# Design review: an 80-residue minibinder against a luciferase domain-containing protein

The target is a luciferase domain-containing protein from Nitrososphaerota, a phylum of archaea; the chain used here may be one domain of a larger protein. No laboratory measurements stand behind this review: the structures and the binding effects are all computational predictions.

Target sequence: MTKILLAMDLSLKEQISSFIRSLPNVERKHDPMSEEAYFYGLRNFAHFHGSQHIDIRLSKPQQEEALRTHMAIPHQYAPQAGWVSCILETKEQADNTKRLIKQAYDTCVSLNTLHKAAN

The binder is a small helical protein. Its starting sequence was the first parent, meaning the best design so far, against which each new mutant was compared.

Starting binder: SKENRKIAKELRKELKKLKKEVDKRLKKDPEHAVLENFEDGIYYFLHKLIDTAGDEEKHEKAIRGARELIEQIKEYLAKN

Co-folded model of the target and the binder:
Amino acid sequence: MTKILLAMDLSLKEQISSFIRSLPNVERKHDPMSEEAYFYGLRNFAHFHGSQHIDIRLSKPQQEEALRTHMAIPHQYAPQAGWVSCILETKEQADNTKRLIKQAYDTCVSLNTLHKAAN
Amino acid sequence: SKENRKIAKELRKELKKLKKEVDKRLKKDPEHAVLENFEDGIYYFLHKLIDTAGDEEKHEKAIRGARELIEQIKEYLAKN
């Protein structure tokens, strides 16, 4: 009973963290910037700052599109590196965040495939 | 505090020094995942150490994070 009720009461943050952990080959790690960072291999592509703010590393074209369509806001400190910030206050924001996380993840997979092919 | 502001100033100086070496290596090996994360962390803490100076608890957290990053970068450079 309690687990079923808890699952129905999952916070937006918990929904996002569960989604990220469902992606293949993703590892949750401590990083100096964040207690909850997510890596694909050695690449940090997403990390939380508290329960309502997640930073996501996108390619430059993905970053430009996410900002243009208001799915994310500019990263305060590292916008030139492809990072964007997502606020998790509404269900719509969480849904957009999942889409951006998938894009970041797919970029990690693509970069890893190209690296293996070149070696 | 005055002590923490002094520590933060020294940490920013060290981060700027390390940034030069990290950027030099990234020119030779663009998109290196570990080096990119170091560069991202350096930018983050250079700003965080300034922006949190008015909140002692957040400032001390930023100081601890910056020290951790500096040690990670130095360890990496010593091995590579």

In the starting model, the site on the target combined a greasy patch with a charged one. His30, Pro32 and Met33 lined one side, with Tyr77 close by. Leu42, Arg43 and Asn44 formed a second stretch, and Arg57 and Trp83 a third. The binder covered this surface mainly with its second helix, where Glu36 and Asp40 faced the arginines and Tyr44 and Phe45 covered the greasy patch. Its third helix added Glu68, Leu69 and Gln72 around His30 and Pro32.

## 1. A33I

Ala33 sat near the start of the binder's second helix, where its small side chain rested on target Leu42 and Arg43. The mutation put a larger, branched, nonpolar side chain there.

Computationally, the binder carrying A33I bound unfavorably compared with the parent, which was kept. Ile33 still touched Leu42 and Arg43, but the neighboring Glu31 lost its backbone hydrogen bond to Arg43, and Glu36 no longer lay against Arg57. The likely reason is bulk: the extra carbon bought no new target contact and may have crowded a close-fitting spot.

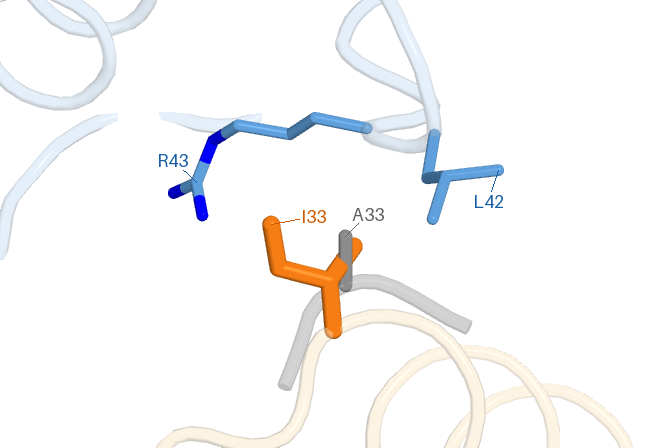
A33I in close-up, with the old side chain in gray, the new one in orange and target residues Leu42 and Arg43 in blue. Throughout, dashed lines are the polar contacts of just the one model drawn; some don't hold up in repeat predictions, and the text doesn't count them.

## 2. D40M

Asp40, in the middle of the second helix, formed a salt bridge with target Arg57, hydrogen-bonded to Trp83 and lay against that ring. The mutation exchanged its charge for a long, flexible, nonpolar side chain.

D40M in the binder was likely on par with the parent, so the parent stayed in place. Met40 gave up both polar interactions but kept Trp83 and reached Met33, His75 and Ala78 as well. The new nonpolar contacts probably made up for the lost charge pairing.

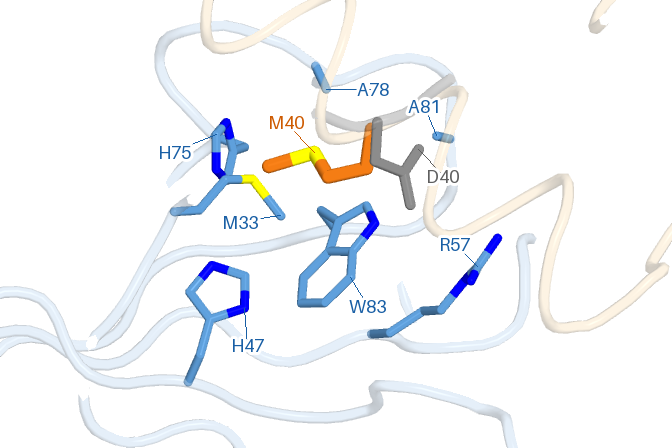
D40M in close-up, with target residues Met33, Arg57, His75, Ala78 and Trp83 among those drawn.

## 3. A33Y

This mutation returned to Ala33, still resting on Leu42 and Arg43 in the parent, and placed a large aromatic ring there.

In silico, A33Y should markedly lower affinity for the target, and the parent was retained. Tyr33 touched the same two target residues, yet Glu31 lost its backbone bond to Arg43, and Glu36 lost both its salt bridge with Arg43 and its contact with Arg57. As with isoleucine, size is the probable problem, and the larger side chain came with the larger predicted loss.

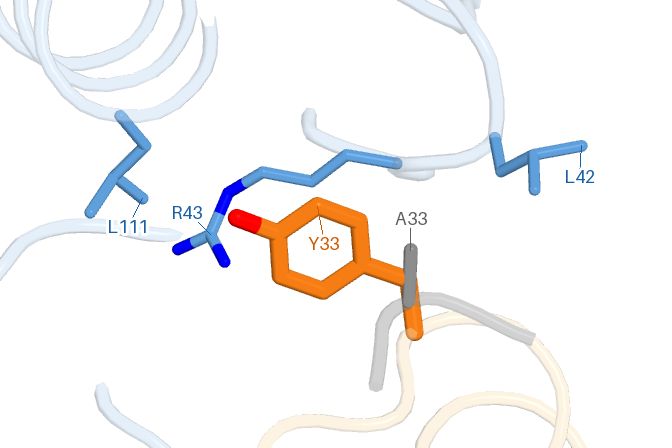
A33Y in close-up, with target residues Leu42, Arg43 and Leu111.

## 4. E36Y

Glu36, one turn further along the helix, formed salt bridges with target Arg43 and Arg57 and also lay against Arg57. The mutation replaced this acid with an uncharged aromatic residue.

Against the target, the E36Y form was predicted to perform far worse than the parent, which was not changed. Tyr36 rested on Arg57 and Ala81 but paired with neither arginine, and nearby Asn37 lost its hydrogen bonds to Asp31 and Asn44. The loss of a polar partner for the arginines is the likeliest cause.

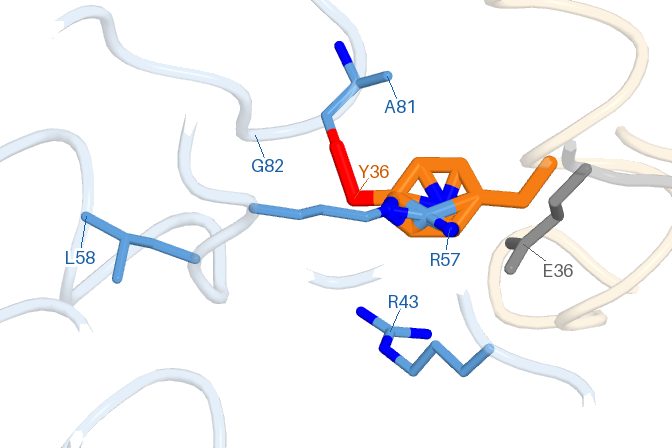
E36Y in close-up, with target residues Arg43, Arg57 and Ala81 among those drawn.

## 5. E68M

Glu68, on the third helix, hydrogen-bonded to target His30 and lay against His30 and Pro32. Methionine is similar in length but has no charge.

If E68M were made, binding of this binder to the target would probably be compromised; the parent was kept. Met68 held on to Pro32 but lost His30 altogether. That missing polar contact is a plausible reason, since the nonpolar one survived.

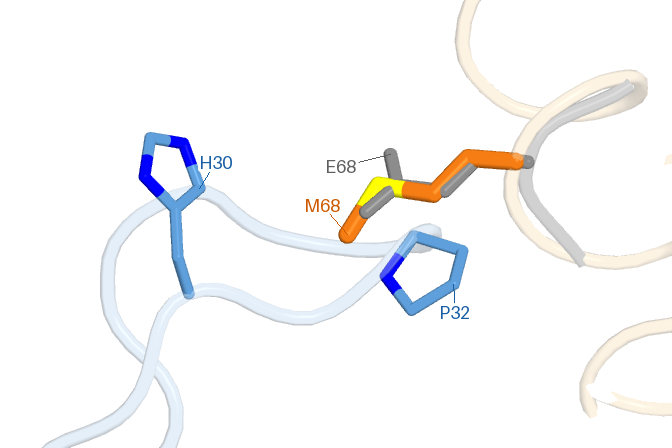
E68M in close-up, with target residues His30 and Pro32.

## 6. H32N

His32 lay in the loop before the second helix and had no lasting contact with the target. The mutation put a smaller polar side chain there.

Computationally, the binder carrying H32N bound favorably compared with the parent, and it became the new parent. Asn32 made no lasting target contact either. Elsewhere, Asp40 came to rest on Met33, while Glu31 lost its backbone bond to Arg43 and Glu68 lost some of its contact with His30. These changes do not explain the predicted gain.

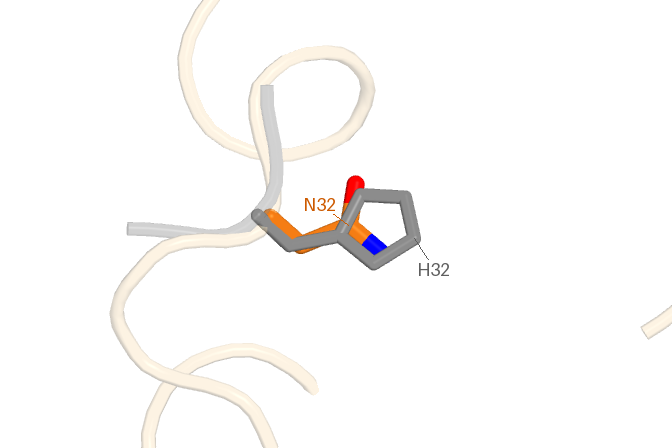
H32N in close-up, with no target residue near enough to be drawn.

## 7. E31L + E36Q + I50V

Three mutations were made together in the H32N parent. Glu31, in the loop, no longer had a lasting target contact. Glu36 still bridged Arg43 and Arg57. Ile50, further down the second helix, did not touch the target.

E31L + E36Q + I50V in the binder: likely a better binder than the parent, so all three were carried forward. Leu31 lay against target Leu114 and His115, and its backbone bonded to Arg43. Gln36 kept a hydrogen bond to Arg43 but lost the charge pairing, and Val50 still touched nothing. Asp29 gained a hydrogen bond to His115, and the Asn37 side chain now bonded to the backbone of Leu42 and Asn44. The new nonpolar contact at position 31 may have helped, but this combination cannot say which mutation mattered.

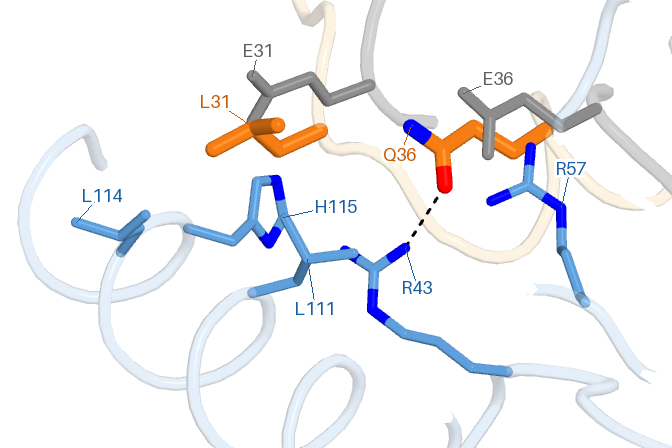
E31L and E36Q in close-up, with target residues Arg43, Arg57, Leu111, Leu114 and His115.

## 8. D23E

Asp23 was on the first helix, away from the target. The mutation lengthened the side chain by one carbon and kept its negative charge.

In silico, D23E should not alter affinity for the target, and the parent stayed. Glu23 made no target contact, and the rest of the interface was unchanged. A like-charged swap away from the interface would be expected to matter little.

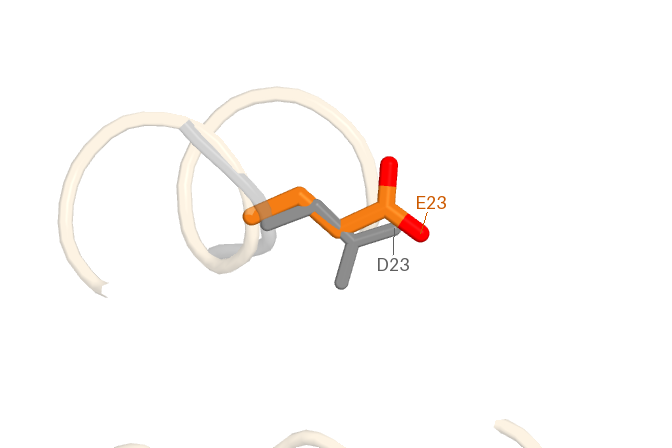
D23E in close-up, with no target residue near enough to be drawn.

## 9. D40W + G41I + E68S

In the parent, Asp40 paired with Arg57 and hydrogen-bonded to Trp83, Gly41 made only slight contact with Met33, and Glu68 held His30 and Pro32. The mutant put two bulky side chains on the second helix and a short polar one on the third.

Against the target, the D40W + G41I + E68S form was predicted to perform far worse than the parent, which was retained. The model did not settle on a reliable placement for this mutant, so its new contacts cannot be described. Added bulk and the loss of two acids are both possible causes, and nothing here separates them.

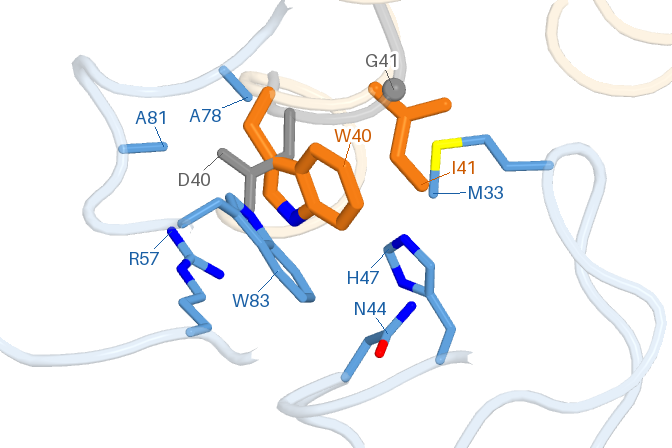
D40W and G41I in close-up, with target residues Met33, Arg57, Ala78 and Trp83 among those drawn.

## 10. F45H

Phe45, on the second helix, laid its ring over target Pro32 and Met33. Histidine is also a ring, but a smaller and more polar one.

If F45H were made, binding of this binder to the target would probably be compromised, and the parent was kept. His45 still covered Pro32 and Met33 and even gained a hydrogen bond to the backbone of Pro32. The likely cost was greasy surface, which that one polar contact did not repay.

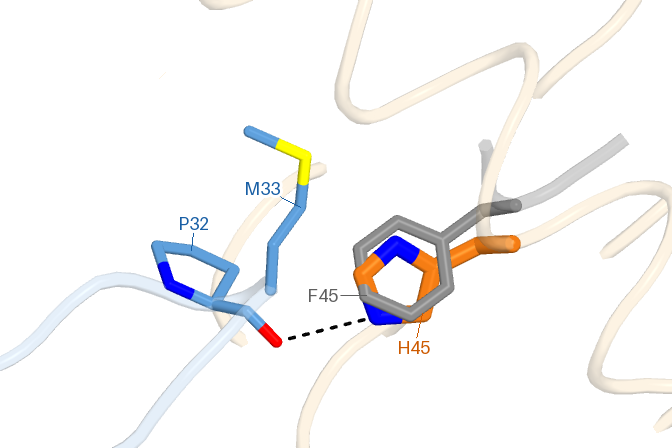
F45H in close-up, with target residues Pro32 and Met33.

## 11. L31Y + N32D + Y43R

In the parent, Leu31 lay against Leu114 and His115 and bonded to Arg43 through its backbone. Asn32 made only slight contact with His115, and Tyr43, on the second helix, rested on Gln80. The mutant changed all three.

Computationally, the binder carrying L31Y + N32D + Y43R bound unfavorably compared with the parent, which did not change. Tyr31 and Asp32 made no lasting target contact, and Arg43 of the binder stayed on Gln80. Asp29 also lost His115, while Gln36 gained contact with Arg57. The empty position 31 is a reasonable suspect, but the three effects cannot be separated.

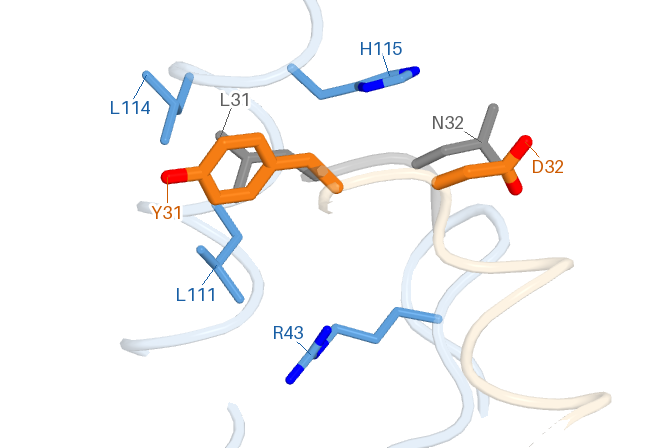
L31Y and N32D in close-up, with target residues Arg43, Leu111, Leu114 and His115.

## 12. H47P

His47 of the binder, on the second helix, rested against target Tyr77. Proline is a compact, nonpolar ring that cannot offer a backbone hydrogen bond within a helix.

H47P in the binder: likely a better binder than the parent, and it was carried forward. Pro47 kept the contact with Tyr77, and no other contact changed. A nonpolar ring may suit the tyrosine's aromatic face better, though the contacts alone do not show it.

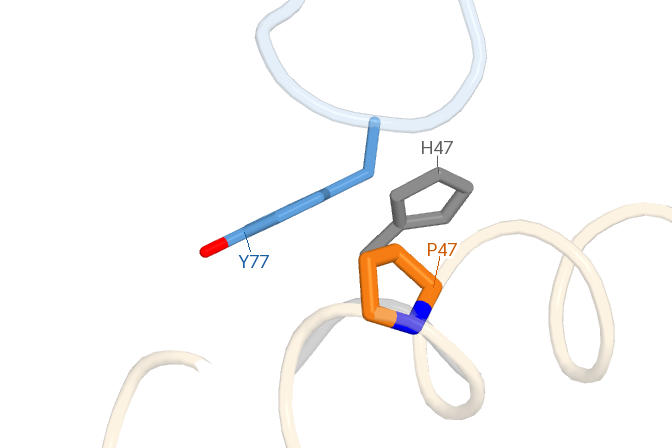
H47P in close-up, with target residue Tyr77.

## 13. L31S

Leu31 again lay against Leu114 and His115, with its backbone bonded to Arg43. This mutation, made alone, replaced it with a small polar side chain.

In silico, L31S should lower affinity for the target, so the parent was kept. Ser31 had no lasting target contact, and Asp29 lost its hydrogen bond to His115. Asn37 turned from the backbone of Leu42 and Asn44 to the side chains of Asp31 and Asn44. Serine is probably too short and too polar to replace leucine beside Leu114.

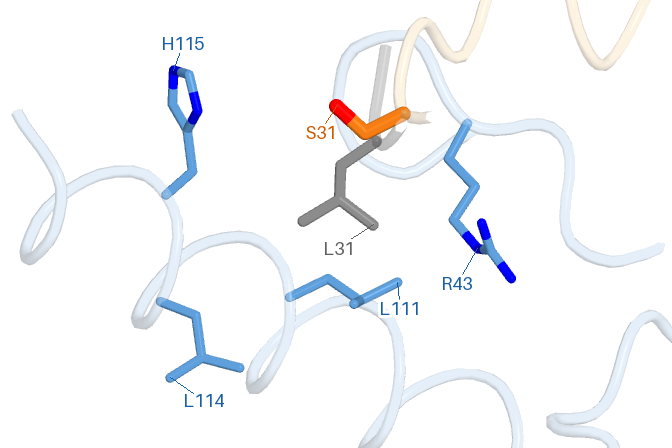
L31S in close-up, with target residues Arg43, Leu111, Leu114 and His115.

## 14. E68G

Glu68 held His30 by a hydrogen bond and lay against both His30 and Pro32. Glycine removed the side chain entirely.

Against the target, the E68G form was predicted to perform far worse than the parent, which stayed. Gly68 kept only a trace of contact with Pro32. Losing the polar and the nonpolar contact together likely explains the drop.

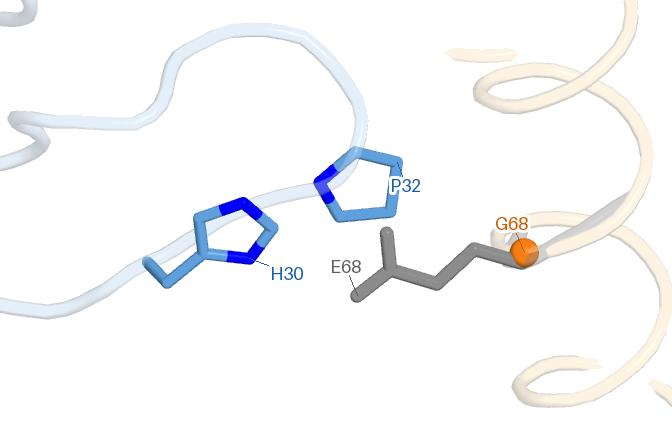
E68G in close-up, with target residues His30 and Pro32.

## 15. Y43K

Tyr43 lay across target Ala78 and Gln80. Lysine offered a flexible, positively charged chain instead of an aromatic ring.

If Y43K were made, binding of this binder to the target would probably be badly compromised; the parent was retained. Lys43 made only slight contact with Tyr77, and the whole binder shifted on the target. Asp29 lost His115, and Leu31 lost Arg43 and His115. The missing ring probably weakened the hold on this patch.

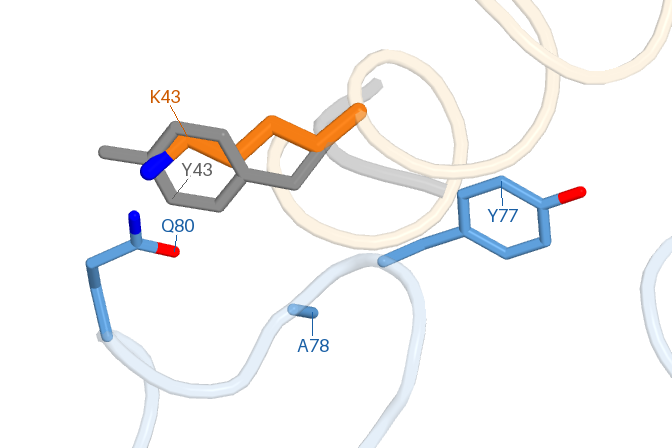
Y43K in close-up, with target residues Tyr77, Ala78 and Gln80.

## 16. L31Q + K48Q + E68D

In the parent, Leu31 covered Leu114 and His115, Lys48 rested on Tyr77, and Glu68 held His30 and Pro32. The mutant made position 31 polar, removed the charge at 48 and shortened the acid at 68.

Computationally, the binder carrying L31Q + K48Q + E68D bound far less favorably than the parent, which was kept. Gln31 made no lasting contact, Gln48 stayed on Tyr77, and Asp68 kept its hydrogen bond to His30 and its contact with Pro32. The loss at position 31 fits the L31S result, but the shares of the other two mutations remain unknown.

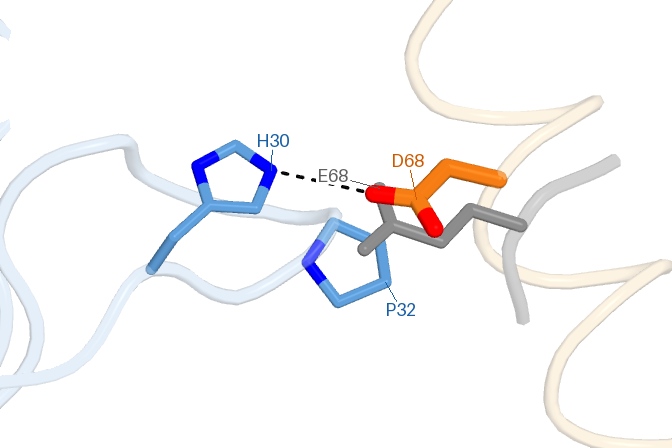
E68D in close-up, with target residues His30 and Pro32.

## 17. K2P + D40S + P47H

Lys2, on the first helix, did not touch the target. Asp40 paired with Arg57 and Trp83, and Pro47 rested on Tyr77. The mutant changed all three, returning position 47 to its original histidine.

K2P + D40S + P47H in the binder: likely a far poorer binder than the parent, which was not replaced. Ser40 kept Trp83 but lost the salt bridge with Arg57, His47 of the binder still touched Tyr77, and Leu31 lost its backbone bond to Arg43. The missing charge pairing may have contributed, but no single mutation can be blamed.

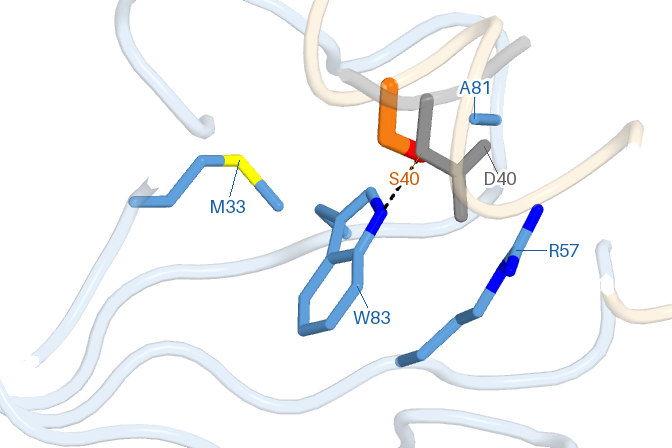
D40S in close-up, with target residues Met33, Arg57, Ala81 and Trp83.

## 18. E68L

Glu68 was again the residue holding His30 and Pro32. Leucine offered a nonpolar side chain with no charge.

In silico, E68L should sharply lower affinity for the target, and the parent stood. Leu68 kept Pro32 but lost His30. Asp29 also lost His115, and Leu31 lost Arg43 and Leu114. As with methionine, a greasy side chain probably could not replace the polar contact with His30.

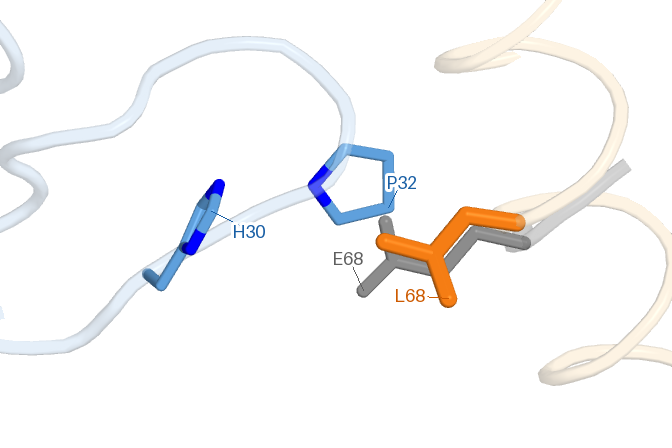
E68L in close-up, with target residues His30 and Pro32.

## The final design

The best design was the parent that emerged from H47P. It carried E31L, H32N, E36Q, H47P and I50V, and was predicted to bind far better than the starting binder, with a confidently modelled interface.

Final binder: SKENRKIAKELRKELKKLKKEVDKRLKKDPLNAVLQNFEDGIYYFLPKLVDTAGDEEKHEKAIRGARELIEQIKEYLAKN

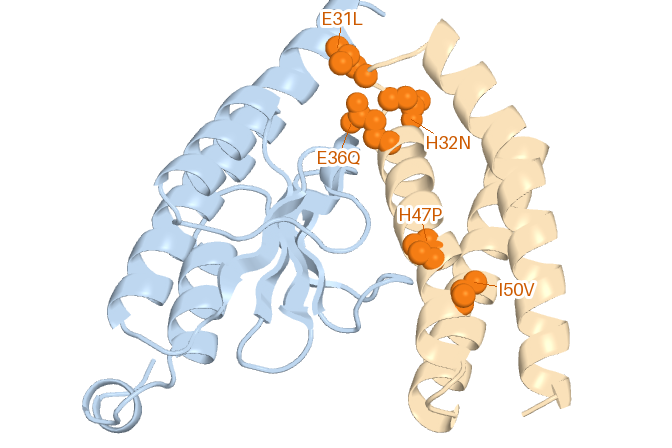
The whole final complex, with the target in pale blue, the binder in pale orange and the side chains that differ from the start shown as orange spheres.

## What this target wants from a binder

The predictions favor a second helix that lies close to the target and is greasy where the target is greasy. Position 33 should stay small: isoleucine was predicted to be worse and tyrosine far worse. Position 45 favors phenylalanine over Pro32 and Met33, and position 43 favors tyrosine over Ala78 and Gln80; lysine there was predicted to be very costly. At position 47, proline against Tyr77 was preferred to histidine.

In the loop, position 31 favors leucine, which reaches Leu114 and His115. Serine alone was predicted to be worse, and tyrosine and glutamine both lost the contact in mutants that also fared worse. Asparagine at 32 was favored for reasons the contacts do not show.

The polar positions need more care. Position 68 favors glutamate, which holds His30 while touching Pro32; methionine, leucine and glycine all lost that hydrogen bond and were predicted to be worse. Aspartate kept it, but was tried only in a failing combination. Position 36 favors a side chain that can bond to Arg43: glutamine was accepted within a winning combination, while tyrosine was strongly disfavored. Aspartate at 40 pairs with Arg57 and Trp83, yet methionine matched it in the starting design, so the charge is useful rather than proven essential. Serine and tryptophan there appeared only in combinations that did far worse.

The things to avoid are bulk at 33, polar replacements at 31 and 45, and any change at 68 that gives up His30.